Scientist: The target is homoarginine-6-hydroxylase 2-ODD-C23.2 from Arabidopsis thaliana.

Target sequence: MVIYHRKVVFTYVRAKRFYHFLNIEMVTDFKSLLPVIDISPLLAKCDDFDMAEDAGVVEVVGKLDRACRDVGFFYVIGHGISDDLINKVKEMTHQFFELPYEEKLKIKITPTAGYRGYQRIGVNFTSGKQDMHEAIDCYREFKQGKHGDIGKVLEGPNQWPGNPQEYKDLMEKYIKLCTDLSRNILRGISLALGGSPYEFEGKMLRDPFWVMRIIGYPGVNQENVIGCGAHTDYGLLTLINQDDDKTALQVKNVDGDWIPAIPIPGSFICNIGDMLTILSNGVYQSTLHKVINNSPKYRVCVAFFYETNFEAEVEPLDIFKEKHPRKETSQVAKRVVYGQHLINKVLTTFANLVENS

Starting minibinder sequence: SEELINQASWLLVDVMSLILYARMLMEQGDLEEARRLLQEATELINKAQEIVDRALKLNPDSEEAKRLLEHVKKVIDRLEQLLEEIKN

Predicted starting complex, target first:
């Protein structure tokens, strides 16, 4: 009797401490949270002729469709990227941001470095408000001349930290895996929109540009510090790898409420961007999100942005215009050249960074 | 090299798209256009195989190139099946 009672109490206490350690104790009703999608059935079949008919794929595709029509944010599990790699990315990023300021400045962002590199705390602004974070900006590397005069601005290698020594090799491996994962998720999203798996792998989409922001949020002793102001992501798909023990990311739902994106260990947070909104003919809407910091602990977030080809002229895809016709208002006029927009944002961000240094 | 793997992967996607469209045309009874698309797909997949074979010569231990070769072989088999079906 006593042994049985103590065993039951011990199990309950261990479960409660486990949820508290993961910073999910405050969430007792998961139906008000972002969806959790196991994509392993999709990944198992993503190269098969008949993936569209596979029962596991059909189930995942249905979950993707509901998530993208609703909040535009979801957790991804069953993605095949090891916990060790995901955690090592964050560990090495913590190690870099813990270095003295003078060491971090050795890779500072400059025009001659192709606008790649380190940005100190407090020099970034979103919608006119100061963002309390530091960051490393990285972009896909490309051969000199590949993207003409517009692309010349971003030519050159990324500035990877030399400390920790293995940082570059780790991050390049991670980027490759995120690129492949994003492509396979987009095959599921293409099916969810009623297309073939390959609608996002056409001529202007098959060789994606990518952006990576490696972000550090200093600990704060006051409430509601803006780590990153409200925004939507520009590209197709974002994969977020964040510290597991702190909740700071907030997502605006369809009711206009800000809801927390509580970290789930071993998952990515995934969201759709503005280019996907355009390509889907507005069926899927990119979602406002922000980072509000209330924690005394330092927090790392590594955001991978899967984009279009640099040269892409982005407009609704014909198949999605046919399957999801919209009322004639302003959709046809939305034609965006991705690379030109990216460069304009890079130059504007850097000009603001210089003014606020 | 990674460039060769990317080129072969893009050809493979083009082939998969052609096959899906050809299957749709076969269901609609447009067998002449379906045959044309399957013949184009056959030319592209043979090119993809040559590129993957070159990638494997440069790096025989590439797991990505090995997986891609297996995928290419499956696509070749599917194309042969579809071309035989269209004769009937």
């Amino acid at each position: 009797m006593v042994i049985y009672h103590r065993k039951v109490v011990f199990t309950y206490v261990r479960a409660k401490r486990f949820y508290h350690f993961l910073n999910i104790e405050m969430v007792t009703d998961f139906k008000s949270l972002l969806p959790v999608i196991d994509i392993s059935p999709l990944l198992a079949k993503c190269d098969d002729f008949d993936m569209a008919e596979d029962a596991g794929v059909v189930e995942v595709v249905g979950k993707l469709d509901r998530a993208c029509r609703d909040v535009g944010f979801f957790y991804v599990i069953g993605h095949g990227i090891s916990d060790d790699l995901i955690n090592k990315v964050k560990e090495m990023t913590h190690q870099f941001f813990e270095l003295p300021y003078e060491e971090k400045l050795k890779i500072k962002i400059t025009p001659t470095a192709g606008y790649r590199g380190y940005q100190r705390i407090g020099v970034n602004f979103t919608s006119g408000k100061q963002d309390m974070h530091e960051a490393i900006d990285c972009y896909r590397e490309f051969k000199q001349g590949k993207h003409g005069d517009i692309g010349k601005v971003l030519e050159g290698p990324n500035q990877w930290p030399g400390n920790p020594q293995e940082y570059k090799d780790l991050m390049e491996k991670y980027i490759k895996l995120c690129t492949d994962l994003s492509r396979n998720i987009l095959r599921g999203i293409s099916l969810a929109l009623g297309g073939s798996p390959y609608e996002f792998e056409g001529k202007m989409l098959r060789d994606p540009f990518w952006v990576m922001r490696i972000i550090g949020y200093p600990g704060v002793n006051q409430e509601n510090v803006i780590g990153c102001g409200a925004h939507t992501d520009y590209g197709l798909l974002t994969l977020i790898n964040q510290d597991d023990d702190k909740t700071a990311l907030q997502v605006k739902n369809v009711d206009g409420d800000w809801i927390p994106a509580i970290p789930i260990p071993g998952s990515f947070i995934c969201n759709i961007g503005d280019m996907l909104t355009i390509l889907s003919n507005g069926v899927y809407q990119s979602t406002l999100h922000k980072v509000i910091n209330n924690s005394p602990k330092y927090r790392v977030c590594v955001a991978f942005f899967y984009e279009t080809n640099f040269e892409a002229e982005v407009e609704p895809l014909d198949i999605f215009k046919e399957k999801h016709p919209r009322k004639e208002t302003s959709q046809v006029a939305k034609r965006v050249v991705y690379g030109q927009h990216l460069i304009n944002k890079v130059l504007t961000t850097f000009a603001n960074l210089v003014e606020n240094s | 090299s990674e460039e060769l793997i990317n080129q072969a992967s893009w050809l493979l996607v083009d082939v998969m798209s052609l096959i899906l469209y050809a299957r749709m045309l076969m269901e609609q009874g447009d067998l002449e256009e379906a045959r044309r698309l399957l013949q184009e797909a056959t030319e592209l997949i043979n090119k993809a195989q040559e590129i993957v074979d070159r990638a494997l010569k440069l790096n025989p231990d590439s797991e990505e190139a090995k997986r891609l070769l297996e995928h290419v072989k499956k696509v070749i088999d599917r194309l042969e099946q579809l071309l035989e079906e269209i004769k009937n």

Colleague: All structures and outcomes here are computed predictions, not experimental measurements.

Scientist: What happens with W10R and M16Q together, in the binder's first helix?

Colleague: That variant ranks far worse than the start. Binder W10 lies against target R206 and D207 and hydrogen-bonds to the R206 backbone, while binder M16 rests on target F49 and Y198. With both replaced, the model finds no reliable placement for the binder. Losing hydrophobic packing is a plausible cause, but neither mutation can be blamed alone.

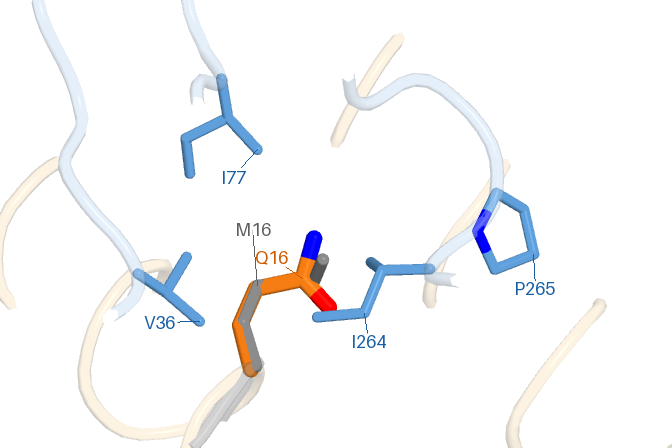
M16Q with target V36, I77, I264 and P265, the old binder overlaid on the new pose, showing the old side chain in gray, the new in orange and target residues in blue. Dashes in these pictures mark polar contacts in a single prediction; the discussion ignores those that don't recur across predictions.

Scientist: How about R23V, further along that helix?

Colleague: It ranks about level, so the start remains the current lead. Binder R23 only grazes target F49, and valine makes no lasting contact. Elsewhere, binder E3 gains a salt bridge to target K143, and binder V13 and D14 meet target I3, with no net benefit.

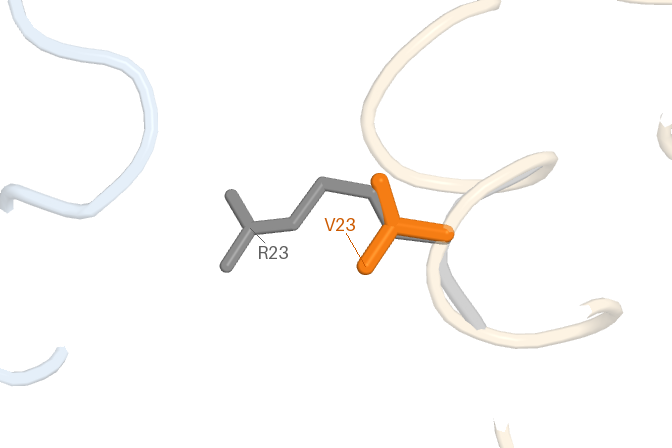
R23V, the old binder overlaid on the new pose, with no target residue near enough to draw.

Scientist: And W10D combined with H71R in helix 3?

Colleague: The calculation strongly disfavors the pair, and it is dropped. The mutations remove the tryptophan beside target R206 and a histidine that touches target D47 and hydrogen-bonds to its backbone. The new charges look complementary to those partners, yet no dependable complex emerges. Charge matching may be a poor substitute for the fit of the rings, though the two effects cannot be separated.

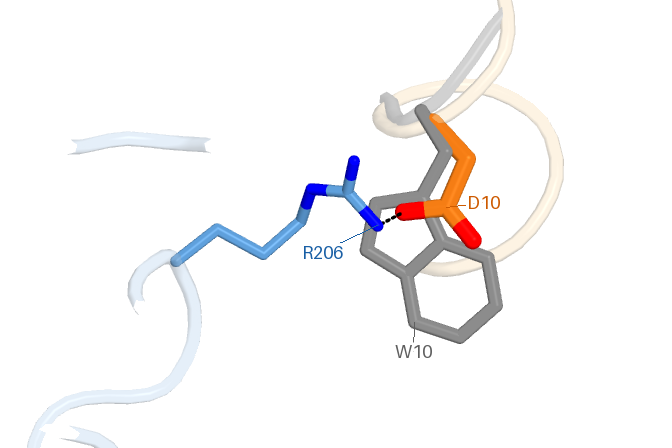
W10D with target R206, the old binder overlaid on the new pose.

Scientist: What do M16K and S17H do, in the middle of helix 1?

Colleague: Their predicted effect is positive, and this becomes the current lead. Lysine keeps methionine's packing against target F49 and Y198, presumably through its hydrocarbon stem, although its charge sits near target R187. Where serine only brushes Y198, histidine lies against it and target S196, and hydrogen-bonds to S196. Binder H71 loses its hydrogen bond to target D47. The histidine contacts may outweigh the costs, but the credit belongs to the pair.

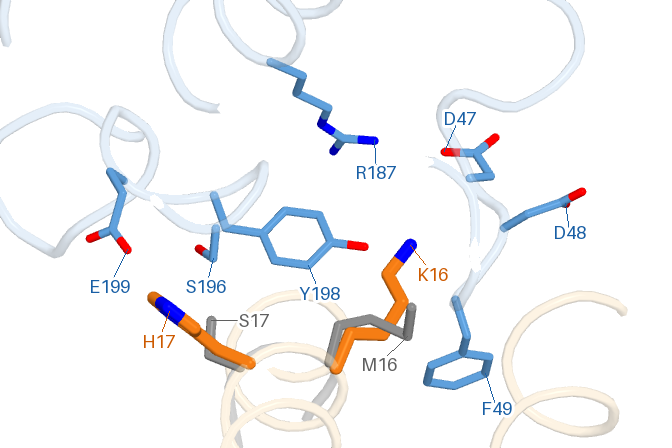
M16K and S17H with target D47, D48, F49, R187, S196, Y198 and E199.

Scientist: How does S9D fare, earlier in the helix?

Colleague: It scores above the current lead and is kept. Serine has no stable partner, whereas aspartate forms a salt bridge with target R183. Giving that arginine a countercharge probably explains the gain.

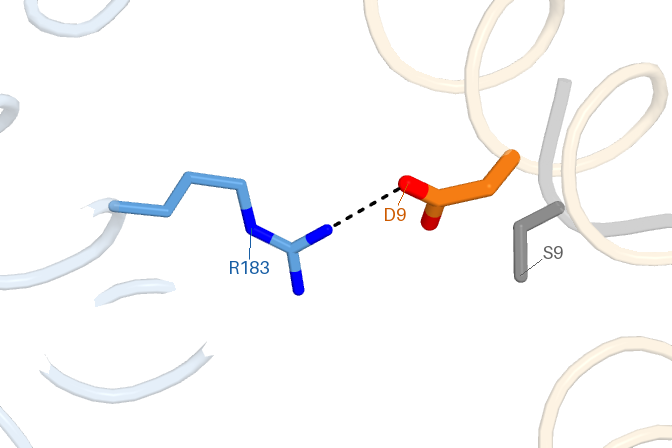
S9D with target R183.

Scientist: What about V13Y, one turn along?

Colleague: By the model, it is far less likely to bind, so valine stays. Binder V13 fits against target Y198 and E201, and with tyrosine the binder has no convincing placement. The large, rigid ring may not fit that space.

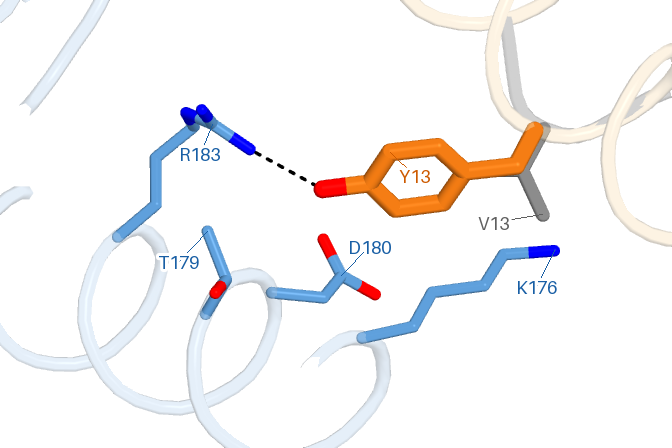
V13Y with target K176, T179, D180 and R183, the old binder overlaid on the new pose.

Scientist: And V13L at the same position?

Colleague: This also ranks far worse and is set aside. Leucine is hydrophobic like valine, yet the predicted complex again becomes uncertain. That suggests the surface at target Y198 and E201 is sensitive to side-chain shape.

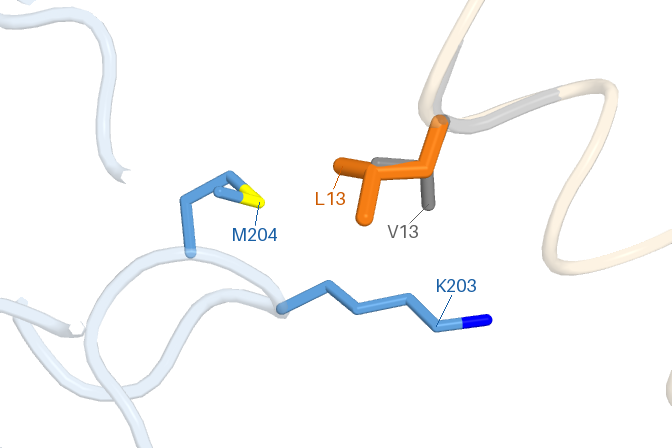
V13L with target K203 and M204, the old binder overlaid on the new pose.

Scientist: What does V75S do in helix 3?

Colleague: The predicted effect is strongly negative, and the current lead stands. Binder V75 sits against target F49, whereas serine holds no contact and the binder adopts a different pose. A polar hydroxyl is probably a poor partner for that phenyl ring.

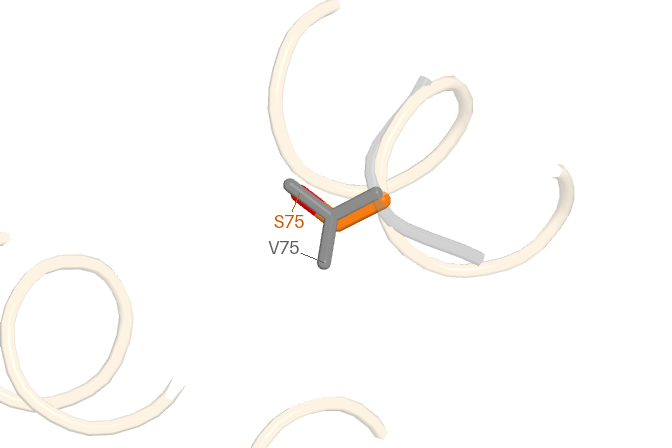
V75S, the old binder overlaid on the new pose, with no target residue near enough to draw.

Scientist: Back in helix 1, how does Y21F compare?

Colleague: It scores far below the current lead and is discarded. Binder Y21 only skims target E199, yet with phenylalanine the model cannot place the binder reliably. The hydroxyl seems to matter, but so slight a contact does not explain so large a loss.

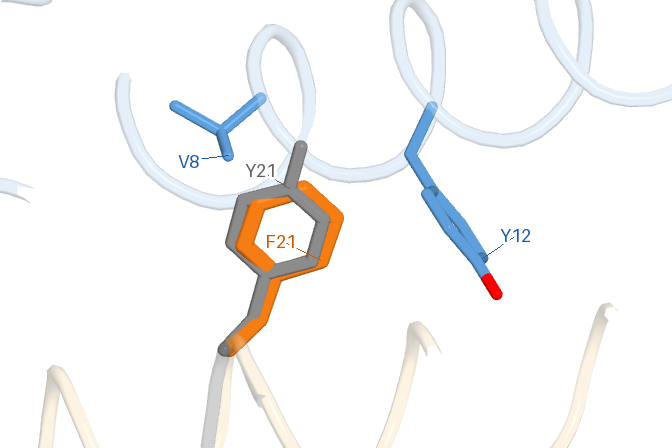
Y21F with target V8 and Y12, the old binder overlaid on the new pose.

Scientist: What is the result for R23N?

Colleague: It is heavily disfavored by the calculation, so arginine stays. In the current lead, binder R23 forms a salt bridge with target D50. The shorter, neutral asparagine has no steady partner, and the bridge from binder D9 to target R183 disappears too. R23 lacks the D50 bridge in the starting design, which may be why valine is tolerated there.

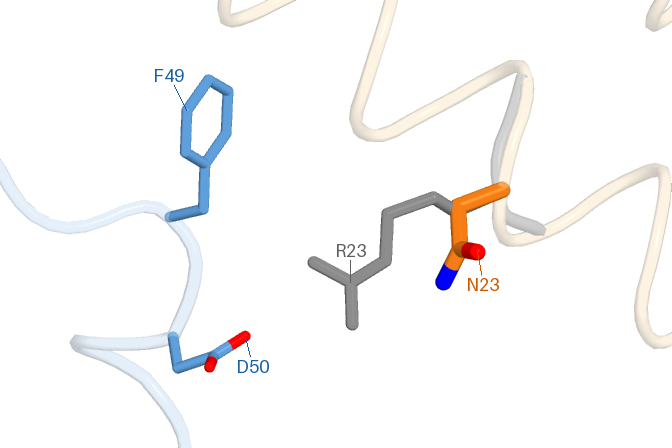
R23N with target F49 and D50.

Scientist: And V75A in helix 3?

Colleague: This variant ranks better and becomes the current lead. Alanine still touches target F49, and binder R78 gains a salt bridge to target D50, while binder L20 loses its packing against target Y198. A smaller side chain may let helix 3 settle closer. Serine is small too, so staying nonpolar appears to matter.

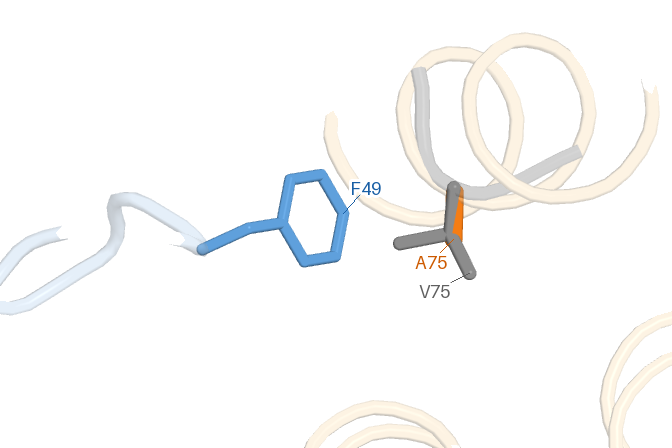
V75A with target F49.

Scientist: What about reversing a charge in that helix with E64K?

Colleague: The predicted effect is roughly neutral, and it is not carried forward. Binder E64 has a salt bridge to target K176, which lysine gives up without finding another partner. Binder L20 meanwhile regains its contact with target Y198. Either the bridge contributes little or the restored packing offsets it.

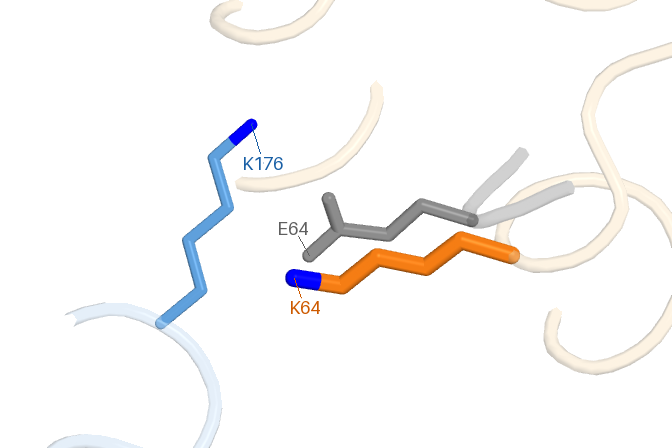
E64K with target K176.

Scientist: How does L20Y in helix 1 come out?

Colleague: It is more likely to bind, by the model, and takes over as the current lead. Leucine hardly reaches target S196 and P197, while tyrosine spreads across the loop from G195 to P197. Neighboring binder Y21 now lies against S196 and hydrogen-bonds to its backbone and to target E199. The broad ring seems to seat the helix on this loop, and the new bonds offer a possible reason for the Y21F result.

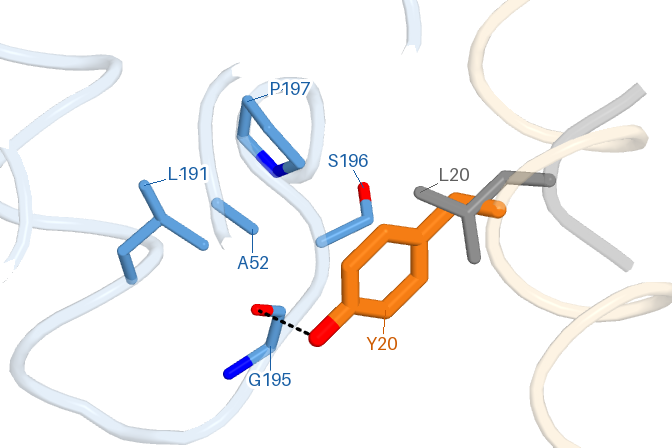
L20Y with target A52, L191, G195, S196 and P197.

Scientist: What about E27H, near the end of that helix?

Colleague: It scores about even with the current lead, which is retained. Binder E27 sits near the similarly negative target E53, and histidine makes no persistent contact. Binder K16 gains a salt bridge to target D47, and binder Y20 reaches target A52. Why these changes bring no gain is unclear from the contacts.

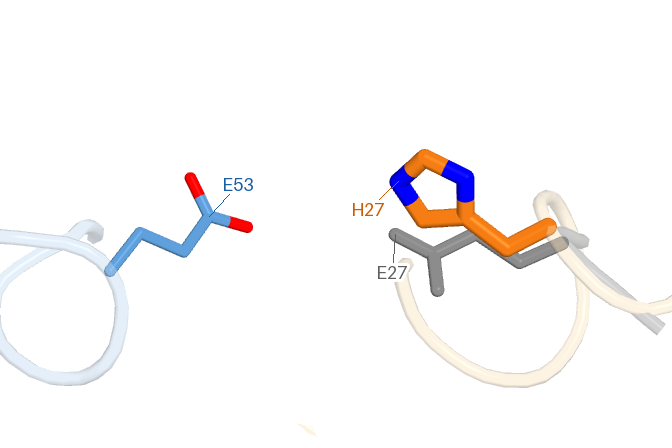
E27H with target E53.

Scientist: And V13M?

Colleague: The ranking is essentially unchanged, so valine stays. Methionine keeps the contact with target Y198 but not E201. Binder W10 loses its hydrogen bond to target R206 and binder H71 leaves target D47, while binder K16 no longer sits near the like charge of target R187. Size alone cannot explain this position: flexible, unbranched methionine may adapt where leucine and tyrosine cannot.

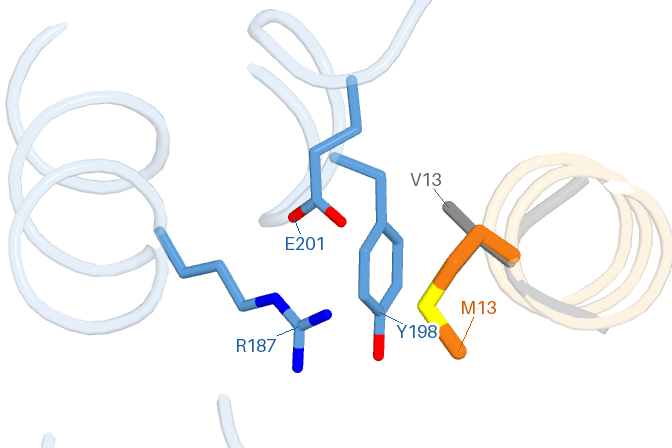
V13M with target R187, Y198 and E201.

Scientist: Which design ranks best overall?

Colleague: The one carrying S9D, M16K, S17H, L20Y and V75A. It ranks far better than the start, with a confidently predicted interface.

Its sequence: SEELINQADWLLVDVKHLIYYARMLMEQGDLEEARRLLQEATELINKAQEIVDRALKLNPDSEEAKRLLEHVKKAIDRLEQLLEEIKN

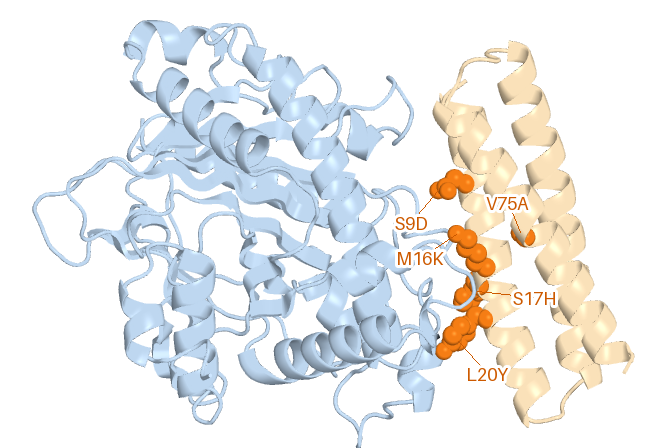
The whole final complex, with the target pale blue, the binder pale orange and side chains that differ from the start as orange spheres.

Scientist: So what does this target want from a binder?

Colleague: The predictions favor covering target F49 and Y198 with nonpolar surface. Binder K16, I19, A75 and R78 surround F49, while binder V13, K16 and H17 meet Y198. Position 75 does best small and nonpolar, and position 13 suits valine or methionine. Along the target loop from G195 to E199, the preference is for rings that can pack and hydrogen-bond, supplied by binder H17, Y20 and Y21.

Around that center, binder W10 and D14 engage target R206 through an aromatic ring and a negative charge. Binder R23 and R78 pair with target D50, and R23 also reaches target E53. Aspartate is favored at binder position 9, although its bridge to target R183 is not among the final contacts.

The predictions argue against leucine or tyrosine at 13, serine at 75, phenylalanine at 21, asparagine at 23, and both double mutations that replace W10. The charge changes at 27 and 64 make little computed difference.